Client: The target is small nuclear ribonucleoprotein Sm D3 from Stramenopiles.

Target sequence: TVGVPISLLHEGEGRTVTVELKNGEVYRGHLAESEDSMNCQLSDVVLTQRDGQKAKLELVYVRGSQIKLVILPDILKNSPLLGKV

Starting antibody Fv: VH: QVQLQQSGPRLVRPSQTLSLTCAISGDSVTADYVRWSWIRQSPSRGLEWLGRTEYGEEWFNDYAVSVKSRITVNPDTSRNQFTLQLNSVTPEDTALYYCARSILYEDGERRSYFDYWGQGTLVTVSS VL: QSALTQPASVSGSPGQSITISCTGTSSDIGLSNYVNWYQQHPDKAPKVLLYEVSKRPSGVSSRFSGSKSGNTASLTISGLQAEDQADYHCSSPSLRLGRVFGGGTKLTVL

A model of the two together, with the target as the first chain:
């Protein structure tokens, strides 16, 4: 079954999200698809590298195993799932 | 109505820099959710996206890997245009060059496609 | 050569349906739902037919439809008309190359 973090990630599809990787890189962009393994496809992405340099990418695929943190839109703050984690 | 009007030389010698200009009317080079690209077309290679510029709090560029070391796409907000510079050209750069607009969002939907194109400029690279 | 492979040519008779394929690797097309199709008549700039695999912009006939399965996207033209004689190009963002196009397909209406 899909766990609580996976269900909340899927609710972010179609919205702008921020994904911080374990290596310190930060991706902010449109969450086009998310998989149950936490793999994410982001579009129209601003990548902020560890040294603060930025790049704009049309499409990025991020492996779930590399994700440290996902920041979802405030509209999802009313999800009952956030209070139980 | 958006129009893209291209200008620039039609003949460039090998090793020189190819420079083209795309003047925009009916829109702004700094428009929200809009990207400004250069695309070329040749019989042997078909359509090739070369690169783009876009404004989003600051200017960003992205370039095709095949030309990344030789290309620059620059906006010019005072003249409402953007330019292509392709350095160190060879005869393999002979092509019909287009500028094009793509929109990211329209009517609340993502619509990432090229909706307006310039008239095209055939550039020959030859000694 | 092109990251996306299309047949060089296809042909059909008026009233028939034809399908044009567009195939690449997972990184060049398979993982993306942002596949676009363009129609290009001689001496004209390309014109978008489909975006996001199967969506039609306003003014594009419902005779044009699209689909994608795995690493292959397809454009289908039903009820073929003489005006459909043109070149057809697929395009997709690539995870490794930027934006890529197919090599193009010349459609001849017999």
């Amino acid at each position: 079954t899909v766990g609580v973090p996976i269900s909340l990630l899927h609710e972010g599809e179609g919205r702008t999200v921020t994904v911080e990787l374990k290596n310190g890189e930060v991706y902010r962009g449109h969450l086009a698809e998310s998989e149950d393994s936490m793999n994410c496809q982001l579009s129209d992405v601003v990548l902020t590298q560890r040294d603060g340099q930025k790049a704009k990418l049309e499409l990025v695929y991020v492996r779930g195993s590399q994700i440290k943190l996902v920041i979802l839109p405030d509209i999802l703050k009313n999800s009952p799932l956030l209070g139980k984690v | 109505q958006v129009q893209l009007q291209q200008s620039g030389p039609r003949l460039v010698r090998p090793s020189q820099t190819l420079s083209l200009t795309c003047a925009i009317s009916g829109d702004s080079v700094t428009a929200d959710y809009v990207r400004w690209s250069w695309i070329r077309q040749s019989p042997s290679r078909g359509l090739e996206w070369l690169g783009r510029t876009e404004y989003g709090e600051e200017w960003f560029n992205d370039y095709a890997v095949s030309v990344k070391s030789r290309i620059t796409v620059n906006p010019d907000t005072s003249r409402n245009q953007f330019t292509l510079q392709l350095n160190s050209v060879t005869p393999e750069d002979t092509a019909l060059y287009y500028c094009a607009r793509s929109i990211l969002y329209e009517d609340g939907e993502r619509r990432s496609y090229f909706d307006y194109w310039g008239q095209g400029t055939l550039v020959t690279v030859s000694s | 050569q092109s990251a996306l492979t299309q047949p060089a040519s296809v042909s059909g008779s008026p009233g028939q349906s034809i399908t044009i394929s567009c195939t690449g690797t997972s990184s060049d097309i398979g993982l993306s739902n942002y596949v676009n199709w363009y129609q290009q008549h001689p001496d004209k700039a390309p014109k978008v037919l489909l975006y996001e695999v199967s969506k039609r912009p306003s003014g594009v006939s419902s005779r044009f439809s699209g689909s994608k399965s795995g690493n292959t996207a397809s454009l289908t033209i039903s009820g073929l008309q003489a005006e459909d004689q043109a070149d057809y190009h697929c395009s997709s963002p690539s995870l490794r190359l930027g934006r890529v196009f197919g090599g193009g397909t010349k459609l001849t209406v017999l």

Consultant: All structures and outcomes here are computed from predictions of the binding interface, not measured.

Client: Numbering each chain sequentially, with HC and LC marking the antibody's heavy and light chains, what do HC E58A and HC Y105H do?

Consultant: The variant ranks lower than the start. HC E58 only grazes target K54, as HC Y105 does target H30. No reliable pose is predicted after the edits, which such faint contacts don't explain.

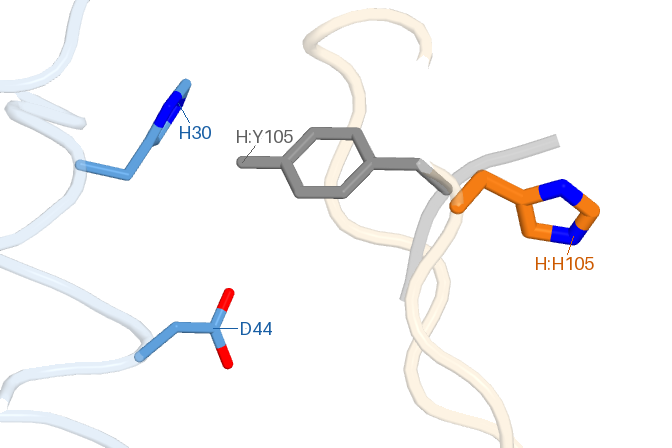
HC Y105H near target H30 and D44, with the old side chain gray, the new one orange and target residues blue. Dashes in these pictures mark polar contacts in a single prediction; only those that persist from model to model count as bonds in the text.

Client: What about HC E54Y with HC R110K?

Consultant: That ranks lower. HC E54 forms a salt bridge with target K56, and HC R110 with target D44. Tyrosine drops the charge and lysine has less reach than arginine, so either could matter, but the new pose is uncertain.

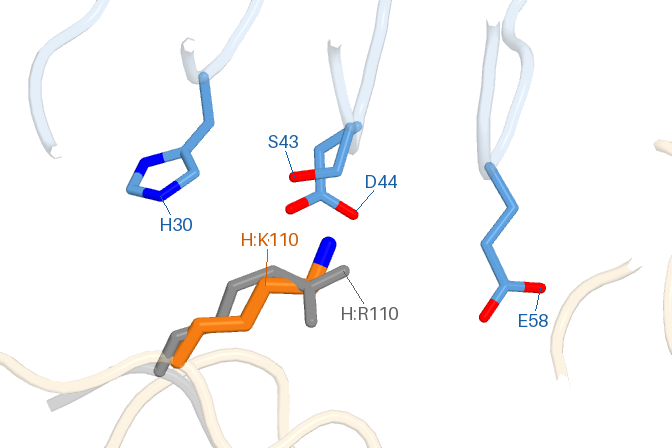
HC R110K overlaid on the earlier pose, near target H30 and D44.

Client: And HC F60V with LC L95Y?

Consultant: Far lower. HC F60 rests against target K54, A55 and K56, and LC L95 against target L59, V60 and Y61. The variant cannot be placed confidently; valine may be too small for one patch, or tyrosine too bulky for the other.

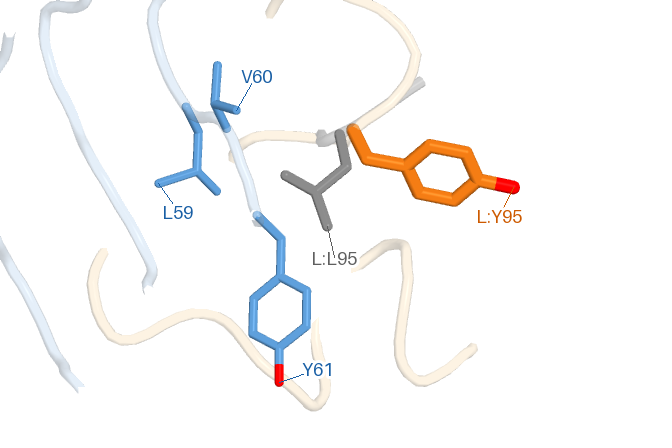
LC L95Y overlaid on the earlier pose, near target L59, V60 and Y61.

Client: How do HC G56D and HC S112H fare?

Consultant: They rank higher, giving a new working design. HC G56 has no stable contact, whereas aspartate pairs with target K56. HC S112 just brushes target E58, whereas histidine hydrogen-bonds to target D44. Elsewhere, HC R110 picks up target H30, and LC L31 leaves target Y61. Either new polar contact could explain the gain.

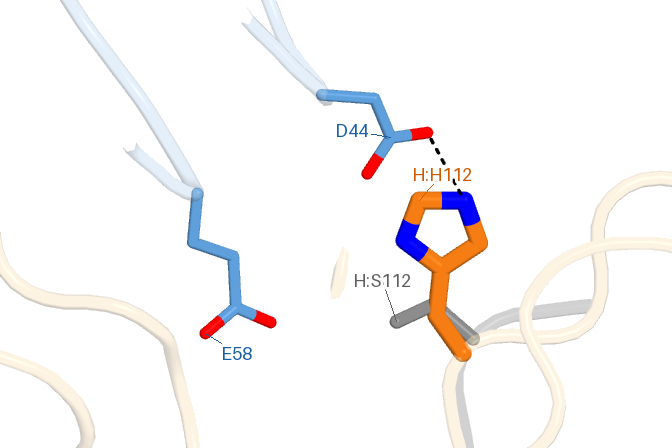
HC S112H with target D44 and E58.

Client: What happens with HC R52H and LC R99Y?

Consultant: This step ranks far lower than the working design. Both arginines form salt bridges with target E58. No dependable pose emerges without them, plausibly because that acid loses its positive partners.

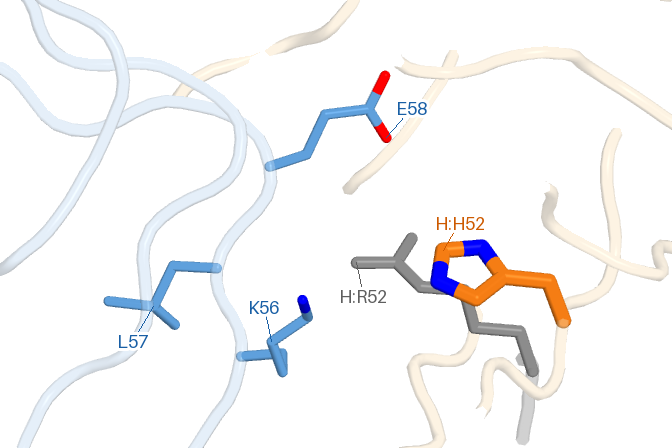
HC R52H beside target K56, L57 and E58.

Client: And HC R35Y plus LC L95E?

Consultant: The pair ranks lower. HC R35 bridges to target D44, despite lying near the positive target K56; tyrosine merely skims target E58. Glutamate at LC 95 keeps target Y61 but loses target L59 and V60, a hydrophobic patch probably ill suited to charge. LC L31 regains target Y61 without offsetting the losses.

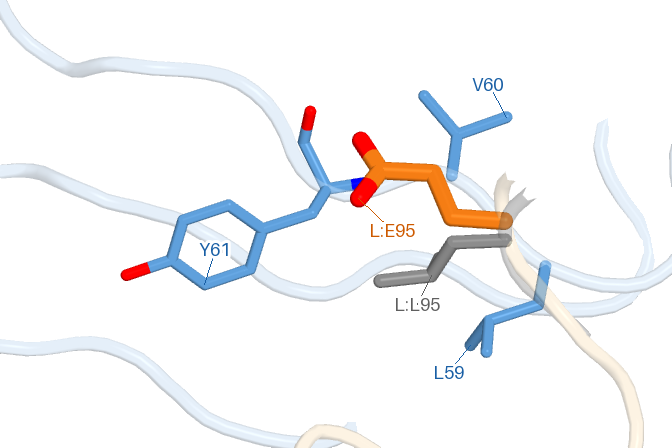
LC L95E with target L59, V60 and Y61.

Client: What do HC R52G and LC P93G do?

Consultant: They lower the ranking. Glycines remove the arginine that pairs with target E58 and the proline ring lying against target E58 and L59. They may also loosen the loops, though the resulting pose is unclear.

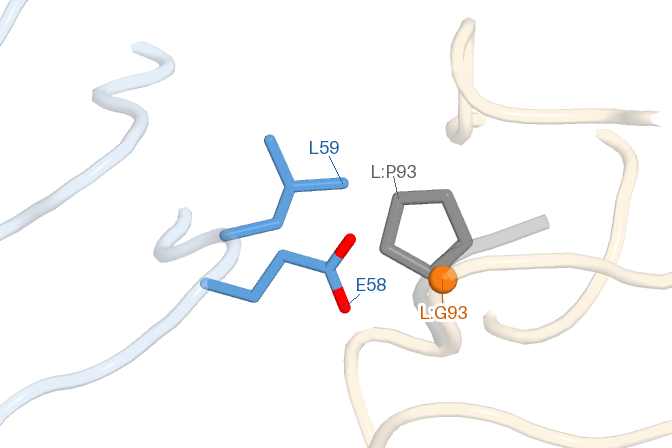
LC P93G beside target E58 and L59.

Client: How about LC L31F with LC Y34L?

Consultant: It ranks about level, so the working design stays. LC 31 trades a backbone hydrogen bond to target Q41 for packing against target Q41, L59 and Y61. LC 34 loses its hydrogen bond to target S43 and most of its packing there and on target L59, while HC R110 gains a bond to that serine. Gains and losses may cancel.

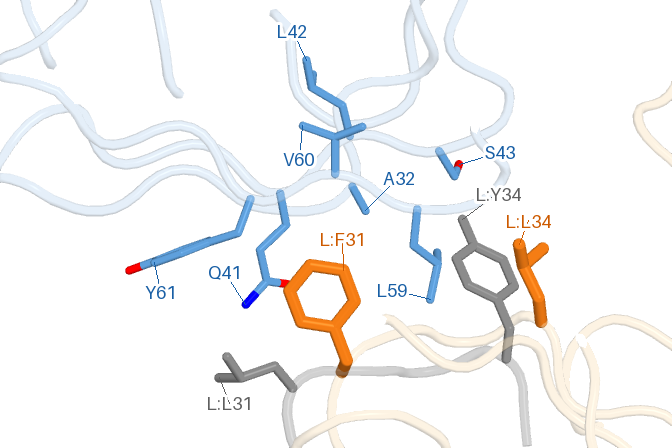
LC Y34L and LC L31F near target Q41, S43, L59 and Y61.

Client: And HC E54W with LC P93K?

Consultant: That falls far lower, with no trustworthy pose. Tryptophan cannot keep the salt bridge to target K56, and lysine replaces the compact proline against target E58 and L59. Either could be responsible.

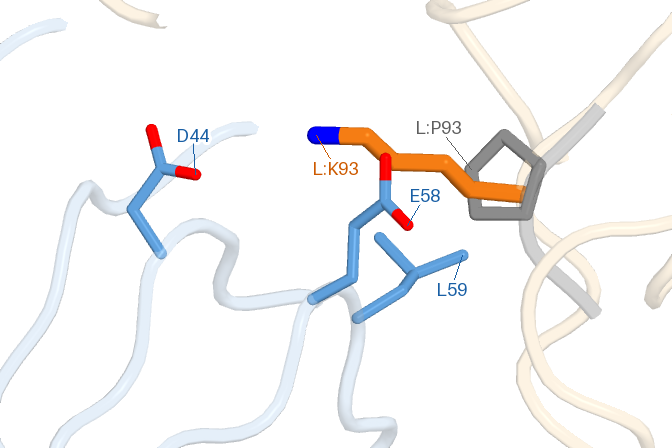
LC P93K overlaid on the earlier pose, near target D44, E58 and L59.

Client: What comes of HC R110N and LC P93R?

Consultant: A lower ranking. HC R110 engages target H30 and D44, which the short, neutral asparagine probably cannot match. The pose is unresolved, but arginine may also crowd the proline's spot by target E58 and L59.

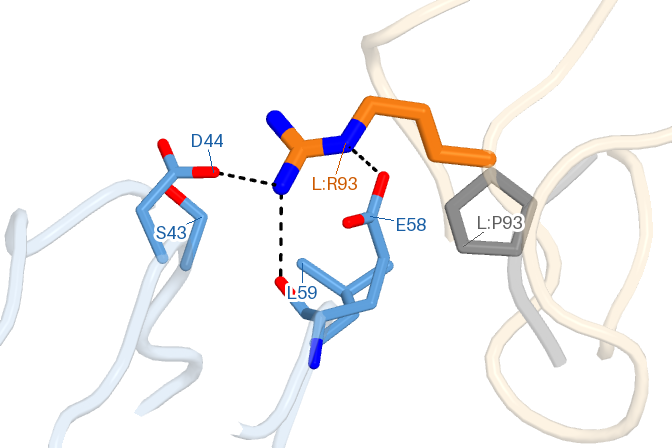
LC P93R near target D44, E58 and L59.

Client: What about HC L104Y with LC Y34L?

Consultant: This ranks higher, and both edits carry forward. HC L104 hardly reaches target D44; tyrosine lies against it and hydrogen-bonds to target K56. LC 34 again gives up its hydrogen bond and packing around target S43 and L59. That points to HC Y104 as the likely benefit, though no step isolates it.

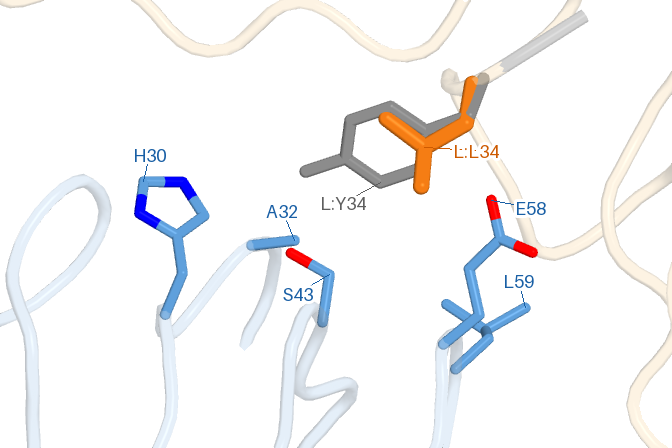
LC Y34L with target A32, S43 and L59.

Client: And LC L31V with LC L34F?

Consultant: Higher, so this becomes the working design. Valine keeps the backbone hydrogen bond to target Q41 but drops leucine's contact with target Y61. Phenylalanine restores packing against target S43 and L59, and LC S32 now meets that leucine too. An aromatic ring seems to suit this surface even without a hydroxyl.

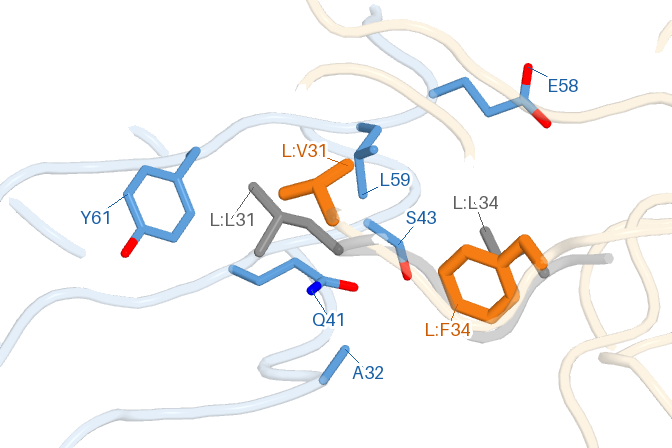
LC L31V and LC L34F near target Q41, S43, L59 and Y61.

Client: How do HC R35N and LC S32T compare?

Consultant: They rank lower. Threonine touches target L59 just as serine does, but asparagine loses the salt bridge to target D44. That bridge apparently outweighs any repulsion between HC R35 and target K56.

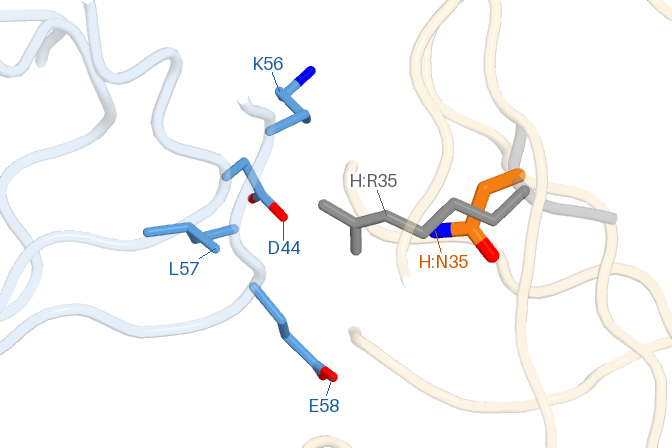
HC R35N near target D44 and K56.

Client: And HC R35N with HC E58A?

Consultant: That combination ranks far lower. The bridge to target D44 goes again, along with one HC E58 now makes to target K54, and neither replacement holds a contact. The steeper drop than in the previous step suggests HC E58 contributes.

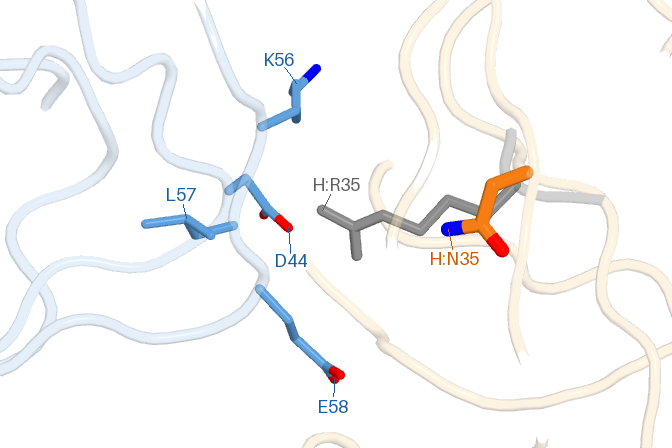
HC R35N with target D44, K56, L57 and E58.

Client: What do HC R52Y and LC F34L give?

Consultant: A far lower rank. In this working design, HC R52 hydrogen-bonds to the backbone of target K56, a residue tyrosine only grazes. Leucine at LC 34 retains little contact with target S43 and L59. Earlier steps tolerate that leucine, so losing the arginine may be the larger cost.

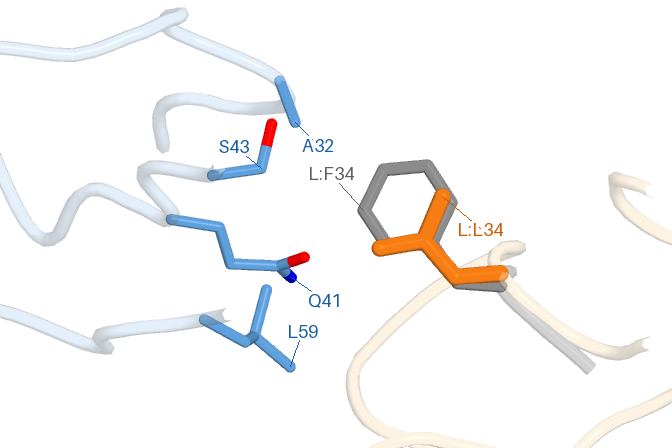
LC F34L beside target S43 and L59.

Client: And LC V31L with LC L95R?

Consultant: The design ranks lower. Leucine at LC 31 keeps the bond to target Q41 and adds contact with target L59. Arginine at LC 95, however, gives up the packing along target L59, V60 and Y61, just brushing the tyrosine, which likely outweighs that addition.

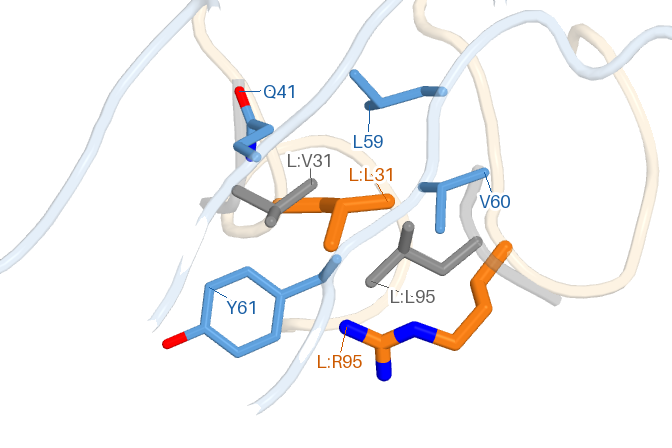
LC V31L and LC L95R near target Q41, L59, V60 and Y61.

Client: Which design ranks highest overall?

Consultant: The one carrying HC G56D, HC L104Y, HC S112H, LC L31V and LC Y34F. It ranks far higher than the start, with moderate confidence in its predicted interface.

Its sequence: VH: QVQLQQSGPRLVRPSQTLSLTCAISGDSVTADYVRWSWIRQSPSRGLEWLGRTEYDEEWFNDYAVSVKSRITVNPDTSRNQFTLQLNSVTPEDTALYYCARSIYYEDGERRHYFDYWGQGTLVTVSS VL: QSALTQPASVSGSPGQSITISCTGTSSDIGVSNFVNWYQQHPDKAPKVLLYEVSKRPSGVSSRFSGSKSGNTASLTISGLQAEDQADYHCSSPSLRLGRVFGGGTKLTVL

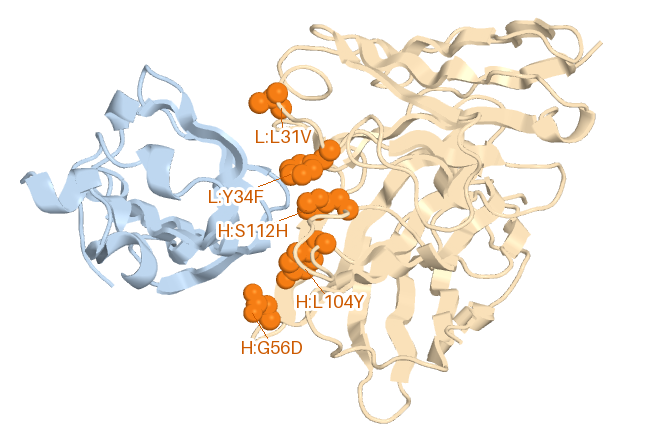
The whole final complex, with the target pale blue, the binder pale orange and side chains that differ from the start as orange spheres.

Client: What does this target want from a binder?

Consultant: The predictions favor matching its exposed charges. Target K56 takes acids at HC 54 and 56 and a hydrogen bond from HC Y104, while target K54 takes an acid at HC 58. Target D44 suits arginines at HC 35 and 110 and histidine at HC 112. LC R99 pairs with target E58, with HC R52 bonding to the backbone nearby.

They also favor fitted hydrophobic side chains along the target's strands: HC F60 over target K54 to K56, an aromatic ring at LC 34 by target S43 and L59, compact LC P93 by target E58 and L59, and LC L95 along target L59 to Y61.

They disfavor removing the salt bridges, shrinking HC F60, or putting charge or extra bulk at LC 93 and 95. Because the edits come in pairs, each single-position preference remains an inference.